A methionine lay amid the strands that formed this binding site, on a largely hydrophobic surface bordered by a glycine-containing loop. The target was a regulatory protein from Streptomycetaceae, and the binder was a 63-residue helical minibinder. All structures and binding changes described here were predicted by computation, not observed in experiments.

Target sequence: MKTMPIDQSQAMLILASESRPHFKDRDGQQPAIDRATGAHLHLVDVMFAFNGRAEVITVKVPEPGLGKGLKVGLPVVFTGLVASAWENEINGKDRHGISLRADAVTAKAGA

Starting binder: ESIPKIAARVFIKALENGVDVANNPALAEILKFAGKEELYKLIEEQSEEIKEKAKSILRSYLQ

Here is the predicted structure of the unmutated complex.
Amino acid sequence: MKTMPIDQSQAMLILASESRPHFKDRDGQQPAIDRATGAHLHLVDVMFAFNGRAEVITVKVPEPGLGKGLKVGLPVVFTGLVASAWENEINGKDRHGISLRADAVTAKAGA
Amino acid sequence: ESIPKIAARVFIKALENGVDVANNPALAEILKFAGKEELYKLIEEQSEEIKEKAKSILRSYLQ
């Protein structure tokens, strides 16, 4: 697995959802735990806008990293935003993708 | 859900949450992705009346 830092300095990041706890199982009984902190990972959806293009990204943030007073529509900034490539096999098929994690998410100054 | 619909929903929520649109130019950019940049002029004043009208227009778009 490769992990690479993401430069967010030239993009607009707008909170697109309230944070929600992340679980390993469909029934929501096994919390997803952040290896680096041992804390319960949460998911944060953010609209990423750059150079006339936009997409929605989902970022994993351990619970202590969730900033206070975050509201949908606020500009936000991540601390330690990284992308990790992953690869596995599901039902006999190779699967791959990119997951996103940050140490924290807070309201951008001037918000 | 498509990017324009998500952008409209985010903008409605921003207004409901009291986000100061005049001090957040990223929200004006979000309206471009909703295809509703004509509303930018209507919400620049941020009066309650204009905010309610903008929400009504965007909610109609989402239906």
């Amino acid at each position: 697995m490769k992990t690479m830092p993401i430069d967010q300095s030239q993009a607009m990041l707008i909170l697109a959802s309230e944070s929600r706890p992340h679980f390993k199982d469909r029934d929501g009984q096994q919390p997803a735990i952040d290896r680096a902190t041992g804390a319960h990972l949460h998911l944060v959806d953010v609209m990423f806008a750059f150079n006339g293009r936009a997409e929605v990204i989902t970022v994993k943030v351990p619970e202590p990293g969730l900033g206070k007073g975050l509201k949908v529509g606020l500009p936000v900034v991540f601390t330690g935003l990284v992308a990790s490539a992953w690869e596995n096999e599901i039902n006999g098929k190779d699967r791959h993708g990119i997951s996103l994690r940050a140490d924290a998410v807070t309201a951008k100054a001037g918000a | 859900e498509s990017i324009p619909k998500i952008a409209a929903r985010v903008f409605i929520k921003a207004l409901e949450n009291g986000v100061d649109v005049a001090n957040n130019p990223a929200l004006a950019e979000i309206l471009k992705f909703a295809g509703k940049e004509e509303l930018y002029k209507l919400i620049e004043e941020q009066s309650e009346e204009i905010k309610e009208k903008a929400k009504s227009i965007l909610r109609s778009y989402l239906q």

## Variant 1: N17->L

Binder N17, on helix 1, rested against target K71 and made hydrogen bonds with K71 and the backbone of V72. With N17->L, predicted affinity fell far below that of the starting design, which remained the running best. The variant could not be placed reliably on the target. Leucine is close to asparagine in size but has no amide, so lost hydrogen bonding was the likely cause.

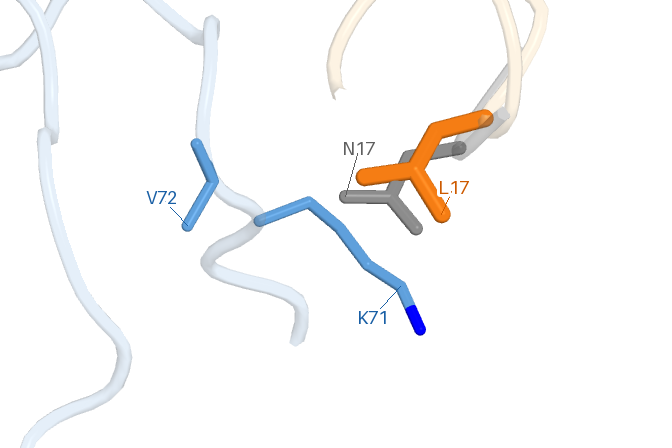
N17->L near target K71 and V72, with the old side chain in gray, the new one in orange and target residues in blue. In every panel, a dashed line is a polar contact in that particular model; the description keeps to bonds found in a majority of the models.

## Variant 2: L27->Y

On helix 2, binder L27 only grazed target G73. Against the running best, L27->Y was predicted to bind more strongly, and it was kept. The tyrosine lay against target I14 and hydrogen-bonded to the G73 backbone. Binder I3, V10 and E29 picked up target M47, I14 and A49 respectively, while binder A26 left I14 and E29 left M12. Tyrosine probably suited this spot because its ring could cover hydrophobic surface while its hydroxyl reached backbone that glycine leaves accessible.

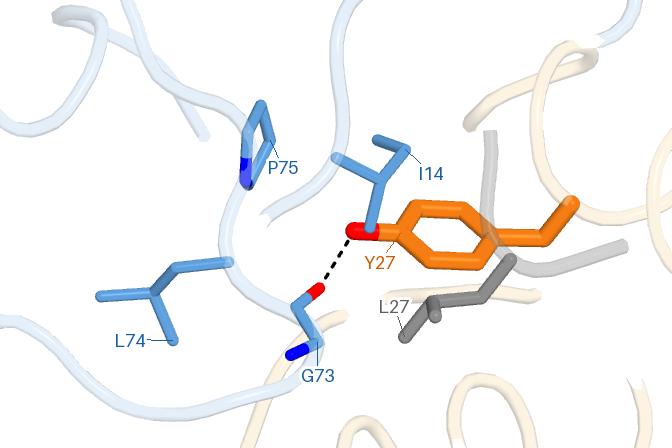
L27->Y beside target I14, G73, L74 and P75.

## Variant 3: I30->V

Binder I30, also on helix 2, touched target I14 and M47. When I30->V was made, predicted binding stayed about the same, so isoleucine remained. Valine held on to M47 but no longer reached I14, which suggested that this position could spare a little packing.

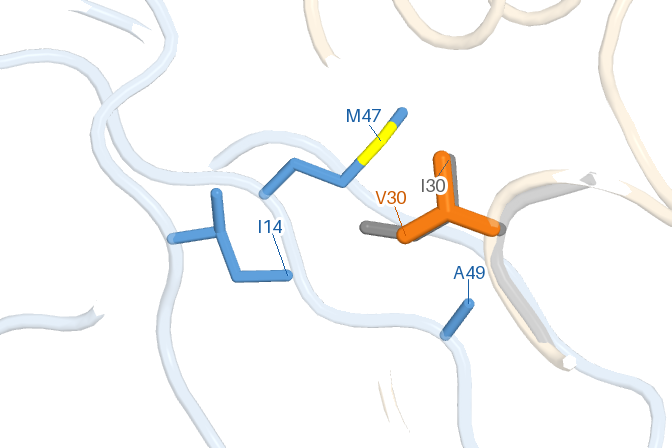
I30->V with target I14, M47 and A49.

## Variant 4: K13->Y

Binder K13, on helix 1, leaned on target V72. With K13->Y, modelled affinity was roughly that of the running best, and the edit was not kept. Tyrosine also met V72, and binder R9 gained a hydrogen bond to the backbone of target A16, with no evident benefit. Either a ring or lysine's carbon chain seemed adequate for covering the valine.

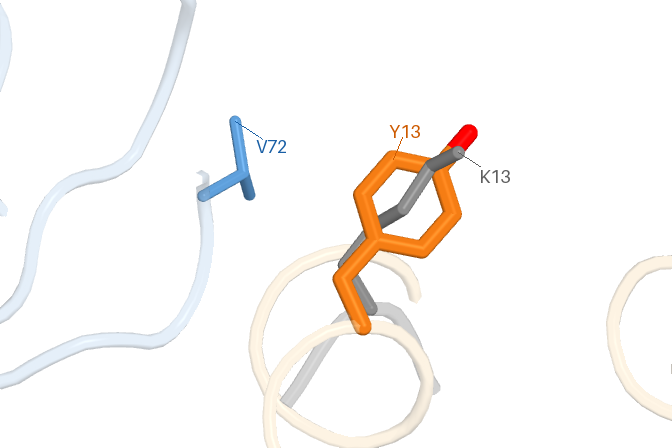
K13->Y next to target V72.

## Variant 5: F33->H

Binder F33, on helix 2, spread across target A49, G52, R53 and A54, around a turn between strands. Compared with the running best, F33->H was about equivalent in predicted binding, and phenylalanine stayed. Histidine touched only R53 and A54, while binder E29 gained a hydrogen bond to the G52 backbone. A smaller flat ring may have been enough, or the new bond may have offset the lost packing.

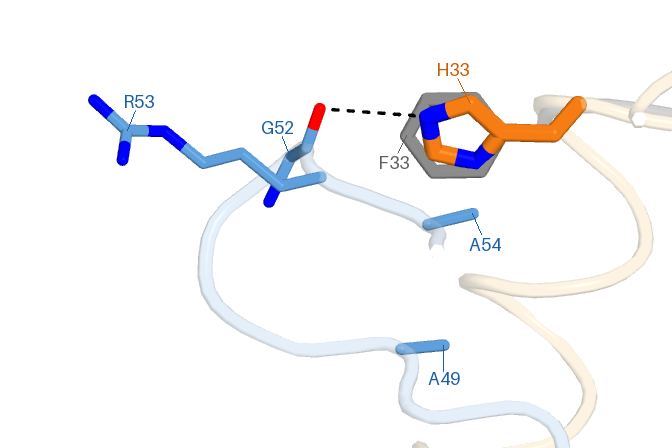
F33->H alongside target A49, G52, R53 and A54.

## Variant 6: V19->E and I30->T

Binder V19, in the loop after helix 1, contacted target L74, and binder I30 contacted target I14 and M47. When V19->E and I30->T were made together, predicted binding dropped sharply, and both were discarded. Glutamate hardly reached L74, threonine kept only M47, and binder E29 and F33 both lost target A49. Each edit put a polar group against hydrophobic surface, where shedding water is costly, so either or both could have been responsible.

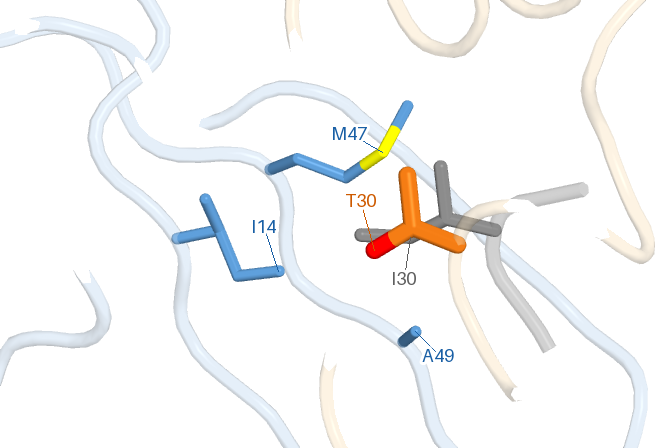
I30->T facing target I14, M47 and A49.

## Variant 7: V10->A

Binder V10, midway along helix 1, sat against target I14 and A16. With V10->A, computed affinity was greatly diminished versus the running best, so valine stayed. Alanine merely brushed target I14 and G73. Binder Y27 gained target P75, but binder V19 lost L74, and E29 and F33 lost A49. The smaller side chain probably left a gap that unsettled the surrounding interface.

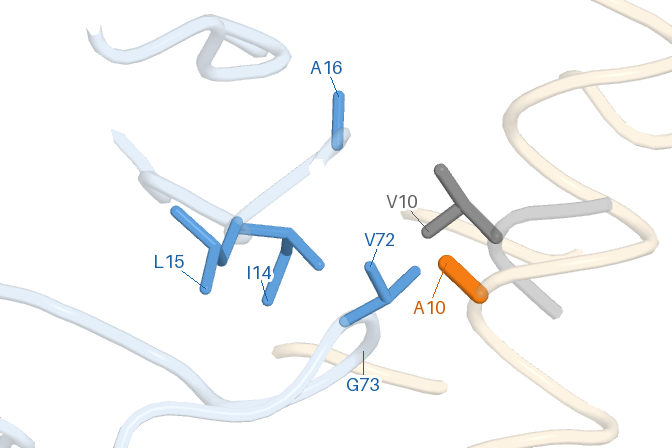
V10->A among target I14, L15, A16, V72 and G73.

## Variant 8: K13->W and A14->Q

These helix 1 neighbours faced the target loop, binder K13 touching V72 and binder A14 touching G73. Against the running best, K13->W with A14->Q was predicted to be far weaker, and the pair was dropped. No dependable bound arrangement emerged. Since position 13 had accepted tyrosine, crowding by glutamine near G73 was a plausible cause, although the bulkier tryptophan could not be ruled out.

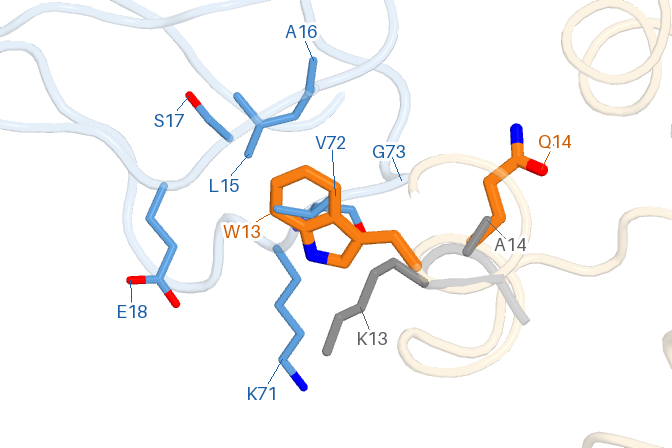
K13->W and A14->Q overlaid on the earlier design's pose, with target L15, A16, S17, E18, K71, V72 and G73.

## Variant 9: I6->W

Binder I6, on helix 1, nestled against target M47 and V56. When I6->W was made, predicted binding went down, and isoleucine was retained. Tryptophan kept both partners and added target A16. Binder V19, A26 and E29 gained target G73, I14 and M12 respectively, but E29 and F33 lost A49. The contacts did not clearly explain the decline, though the large ring may have shifted how the binder sat.

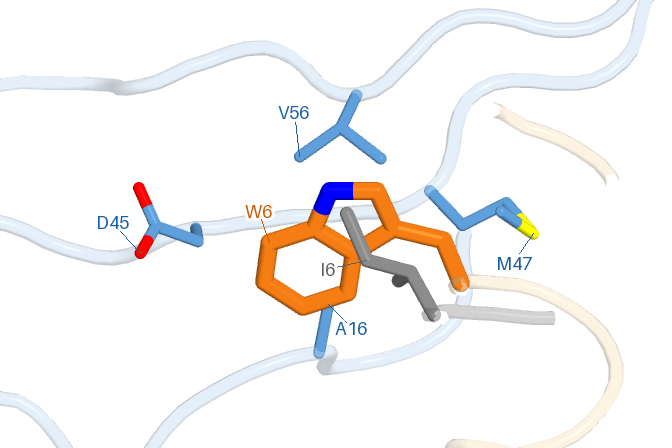
I6->W near target A16, D45, M47 and V56.

## Variant 10: N17->K

In the running best, binder N17 touched target K71 and hydrogen-bonded to the V72 backbone. With N17->K, predicted affinity was much reduced, and the edit was set aside. The binder's position on the target became uncertain. Lysine probably could not reproduce the short amide's bonding geometry, and it also brought a positive charge near target K71.

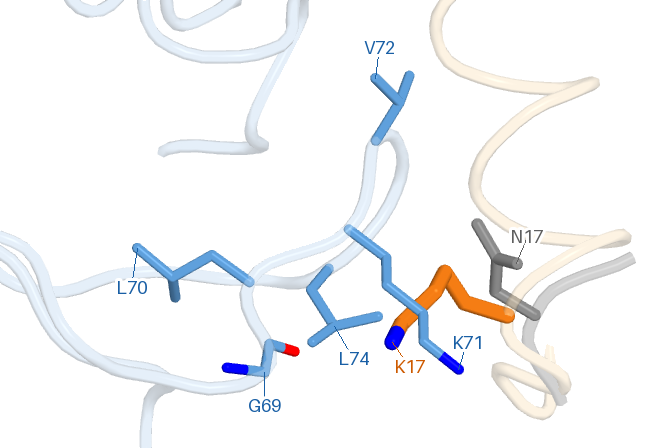
N17->K overlaid on the earlier design's pose, with target G69, L70, K71, V72 and L74.

## Variant 11: V10->N

V10->N put an amide where the binder's valine met target I14 and A16. Compared with the running best, modelled binding was far weaker, so valine stayed. Asparagine kept I14 but lost A16, and binder E29 moved from target A49 to M12. Together with the alanine result, this suggested that the position needed both enough bulk and a nonpolar surface.

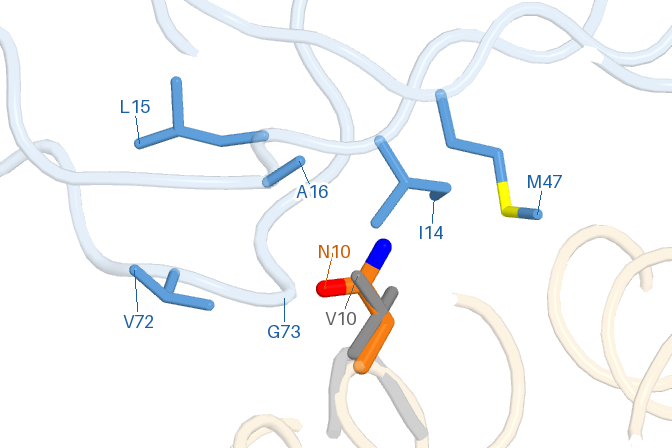
V10->N with target I14, L15, A16, M47, V72 and G73.

## Variant 12: Y27->V

Binder Y27 covered target I14 and hydrogen-bonded to the G73 backbone. When Y27->V was made, predicted binding fell steeply, and tyrosine remained. Valine had no consistent contact with the target, and binder I3, V10 and E29 lost the contacts that had arrived with tyrosine. Gains at binder N17 and A26 did not compensate. Like the original leucine, valine presumably lacked the reach and the hydroxyl to bridge strand and loop.

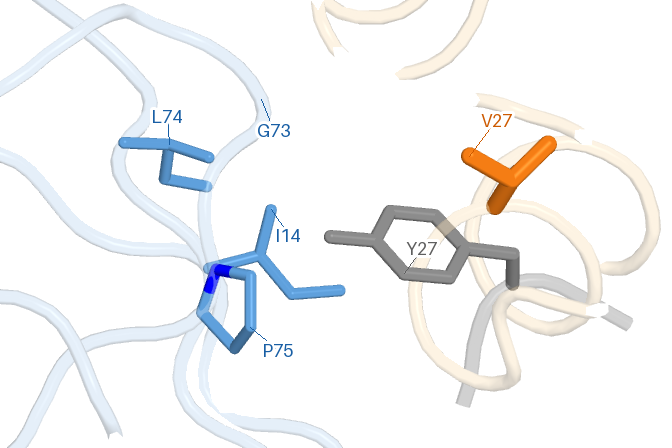
Y27->V beside target I14, G73, L74 and P75.

## Variant 13: I30->L and L62->N

Binder I30 lay against target I14 and M47, whereas binder L62, on helix 4, had no lasting target contact. With I30->L and L62->N, predicted affinity improved over the running best, and both were carried forward. L30 traded M47 for target M12 while keeping I14, and N62 stayed off the interface. Binder Y27 gained target P75 and E29 moved from A49 to M12, while binder V10 lost I14 and A26 lost M12. Repacking around leucine seemed the likelier cause, but neither edit was tested alone.

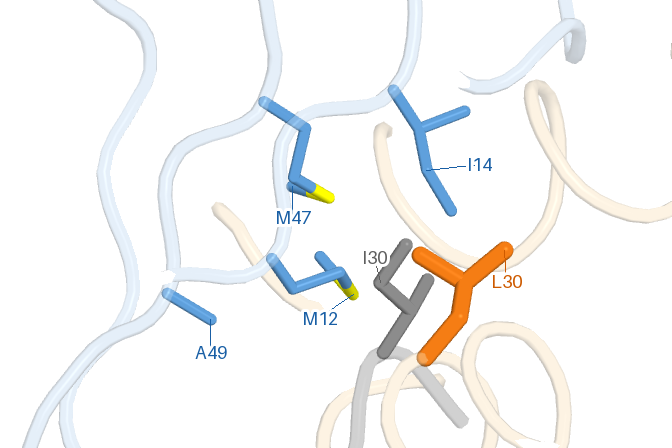
I30->L among target M12, I14, M47 and A49.

## Variant 14: I3->P and N17->K

Early in helix 1, binder I3 contacted target M47, A54 and E55, while binder N17 hydrogen-bonded to target K71 and V72. Against the running best, I3->P with N17->K was predicted to be much weaker, and neither was kept. The modelled complex was too uncertain to interpret. N17->K had already been very damaging alone, so any added cost of proline was unknown.

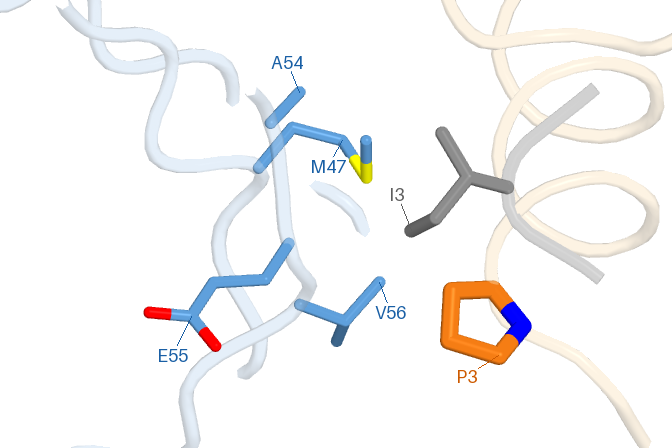
I3->P near target M47, A54, E55 and V56.

## Variant 15: V19->L

From the binder's loop, V19 touched only target L74. When V19->L was made, predicted binding went up, and this became the running best. Leucine reached target G73 as well as L74, and binder A26 gained target P75. The longer nonpolar side chain probably covered the target loop more fully, whereas the glutamate tried earlier had made little contact.

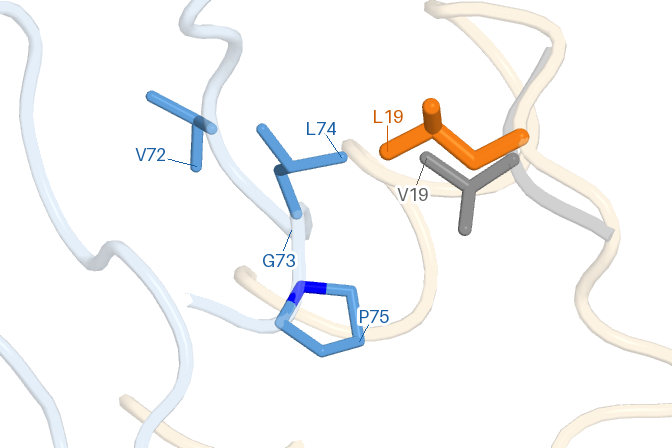
V19->L alongside target V72, G73, L74 and P75.

## Variant 16: I3->L and V10->A

Binder I3 rested on target M47, A54 and E55, and binder V10 on target A16. With I3->L and V10->A, computed affinity diminished versus the running best, and both were dropped. Leucine kept the same partners, but alanine made only glancing contacts. Binder L30 gained target M47 as A7 lost it, L19 lost G73, and N17 lost its hydrogen bond to K71. Given its earlier result alone, V10->A was the likelier culprit.

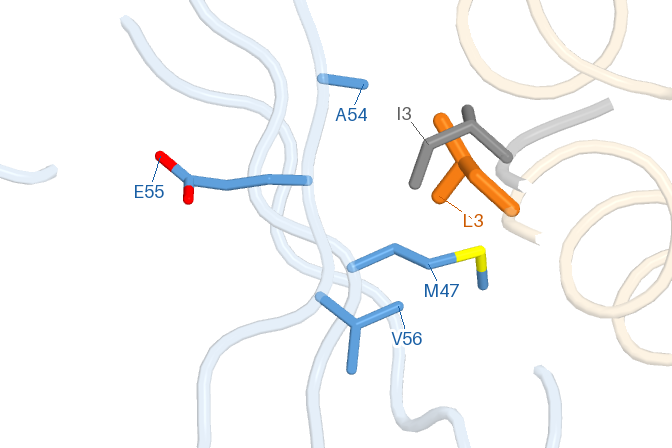
I3->L with target M47, A54, E55 and V56.

## Variant 17: F33->M

The ring of binder F33 still lay over target A49, G52, R53 and A54. Compared with the running best, F33->M was far weaker in predicted binding and was discarded. Methionine kept A49 and A54 but exchanged G52 and R53 for target M12 and M47, while binder L30 lost M12. Because histidine had been tolerated, a flat ring against R53 seemed to matter more than hydrophobicity alone.

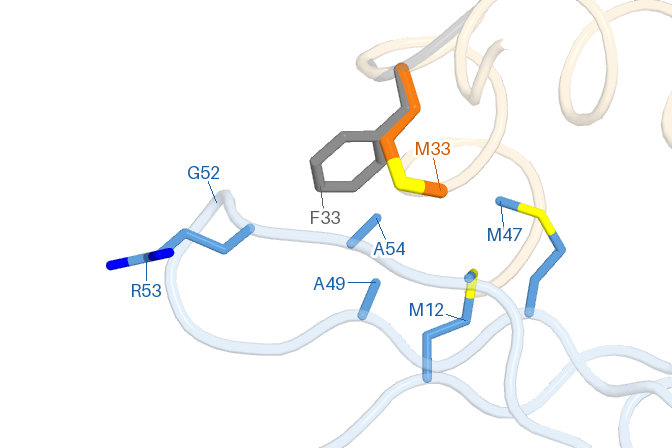
F33->M among target M12, M47, A49, G52, R53 and A54.

## Variant 18: N17->K

N17->K came up again, now with L19 nearby in the binder and N17 still hydrogen-bonded to target K71 and V72. When it was made, predicted binding went down sharply, and asparagine stayed. This time the complex could be interpreted: lysine touched K71 but made neither hydrogen bond, and binder A26 lost target P75. That supported the idea that asparagine's value lay in its hydrogen bonding.

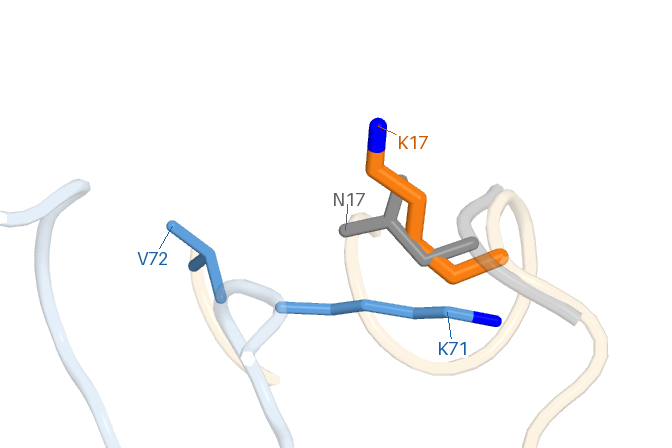
N17->K next to target K71 and V72.

## The overall best

Variant 15 was the best design, carrying L27->Y, I30->L, L62->N and V19->L. It was predicted to bind far better than the start, with a confidently modelled interface.

Final binder: ESIPKIAARVFIKALENGLDVANNPAYAELLKFAGKEELYKLIEEQSEEIKEKAKSILRSYNQ

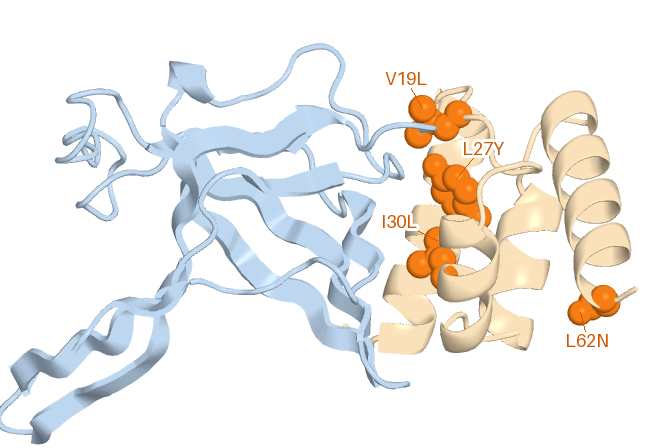
The whole final complex, with the target in pale blue, the binder in pale orange and side chains that differ from the start as orange spheres.

## What this target wanted

At the target's K71 to P75 loop, the predictions favored backbone hydrogen bonds surrounded by nonpolar packing: asparagine at binder position 17, tyrosine at 27 and leucine at 19. Over the strands, they favored medium-sized aliphatic side chains, namely binder I3, I6, V10 and L30, although L30 was only tested together with L62->N. At the target's G52 turn, they favored a ring at binder position 33, either phenylalanine or histidine. Position 13 accepted lysine or tyrosine.

The predictions argued against leucine or lysine at binder position 17, a smaller or polar residue at 10, valine at 27, methionine at 33 and tryptophan at 6. Polar residues at 19 and 30, and extra bulk at 13 and 14, were also disfavored, though that evidence came only from paired edits.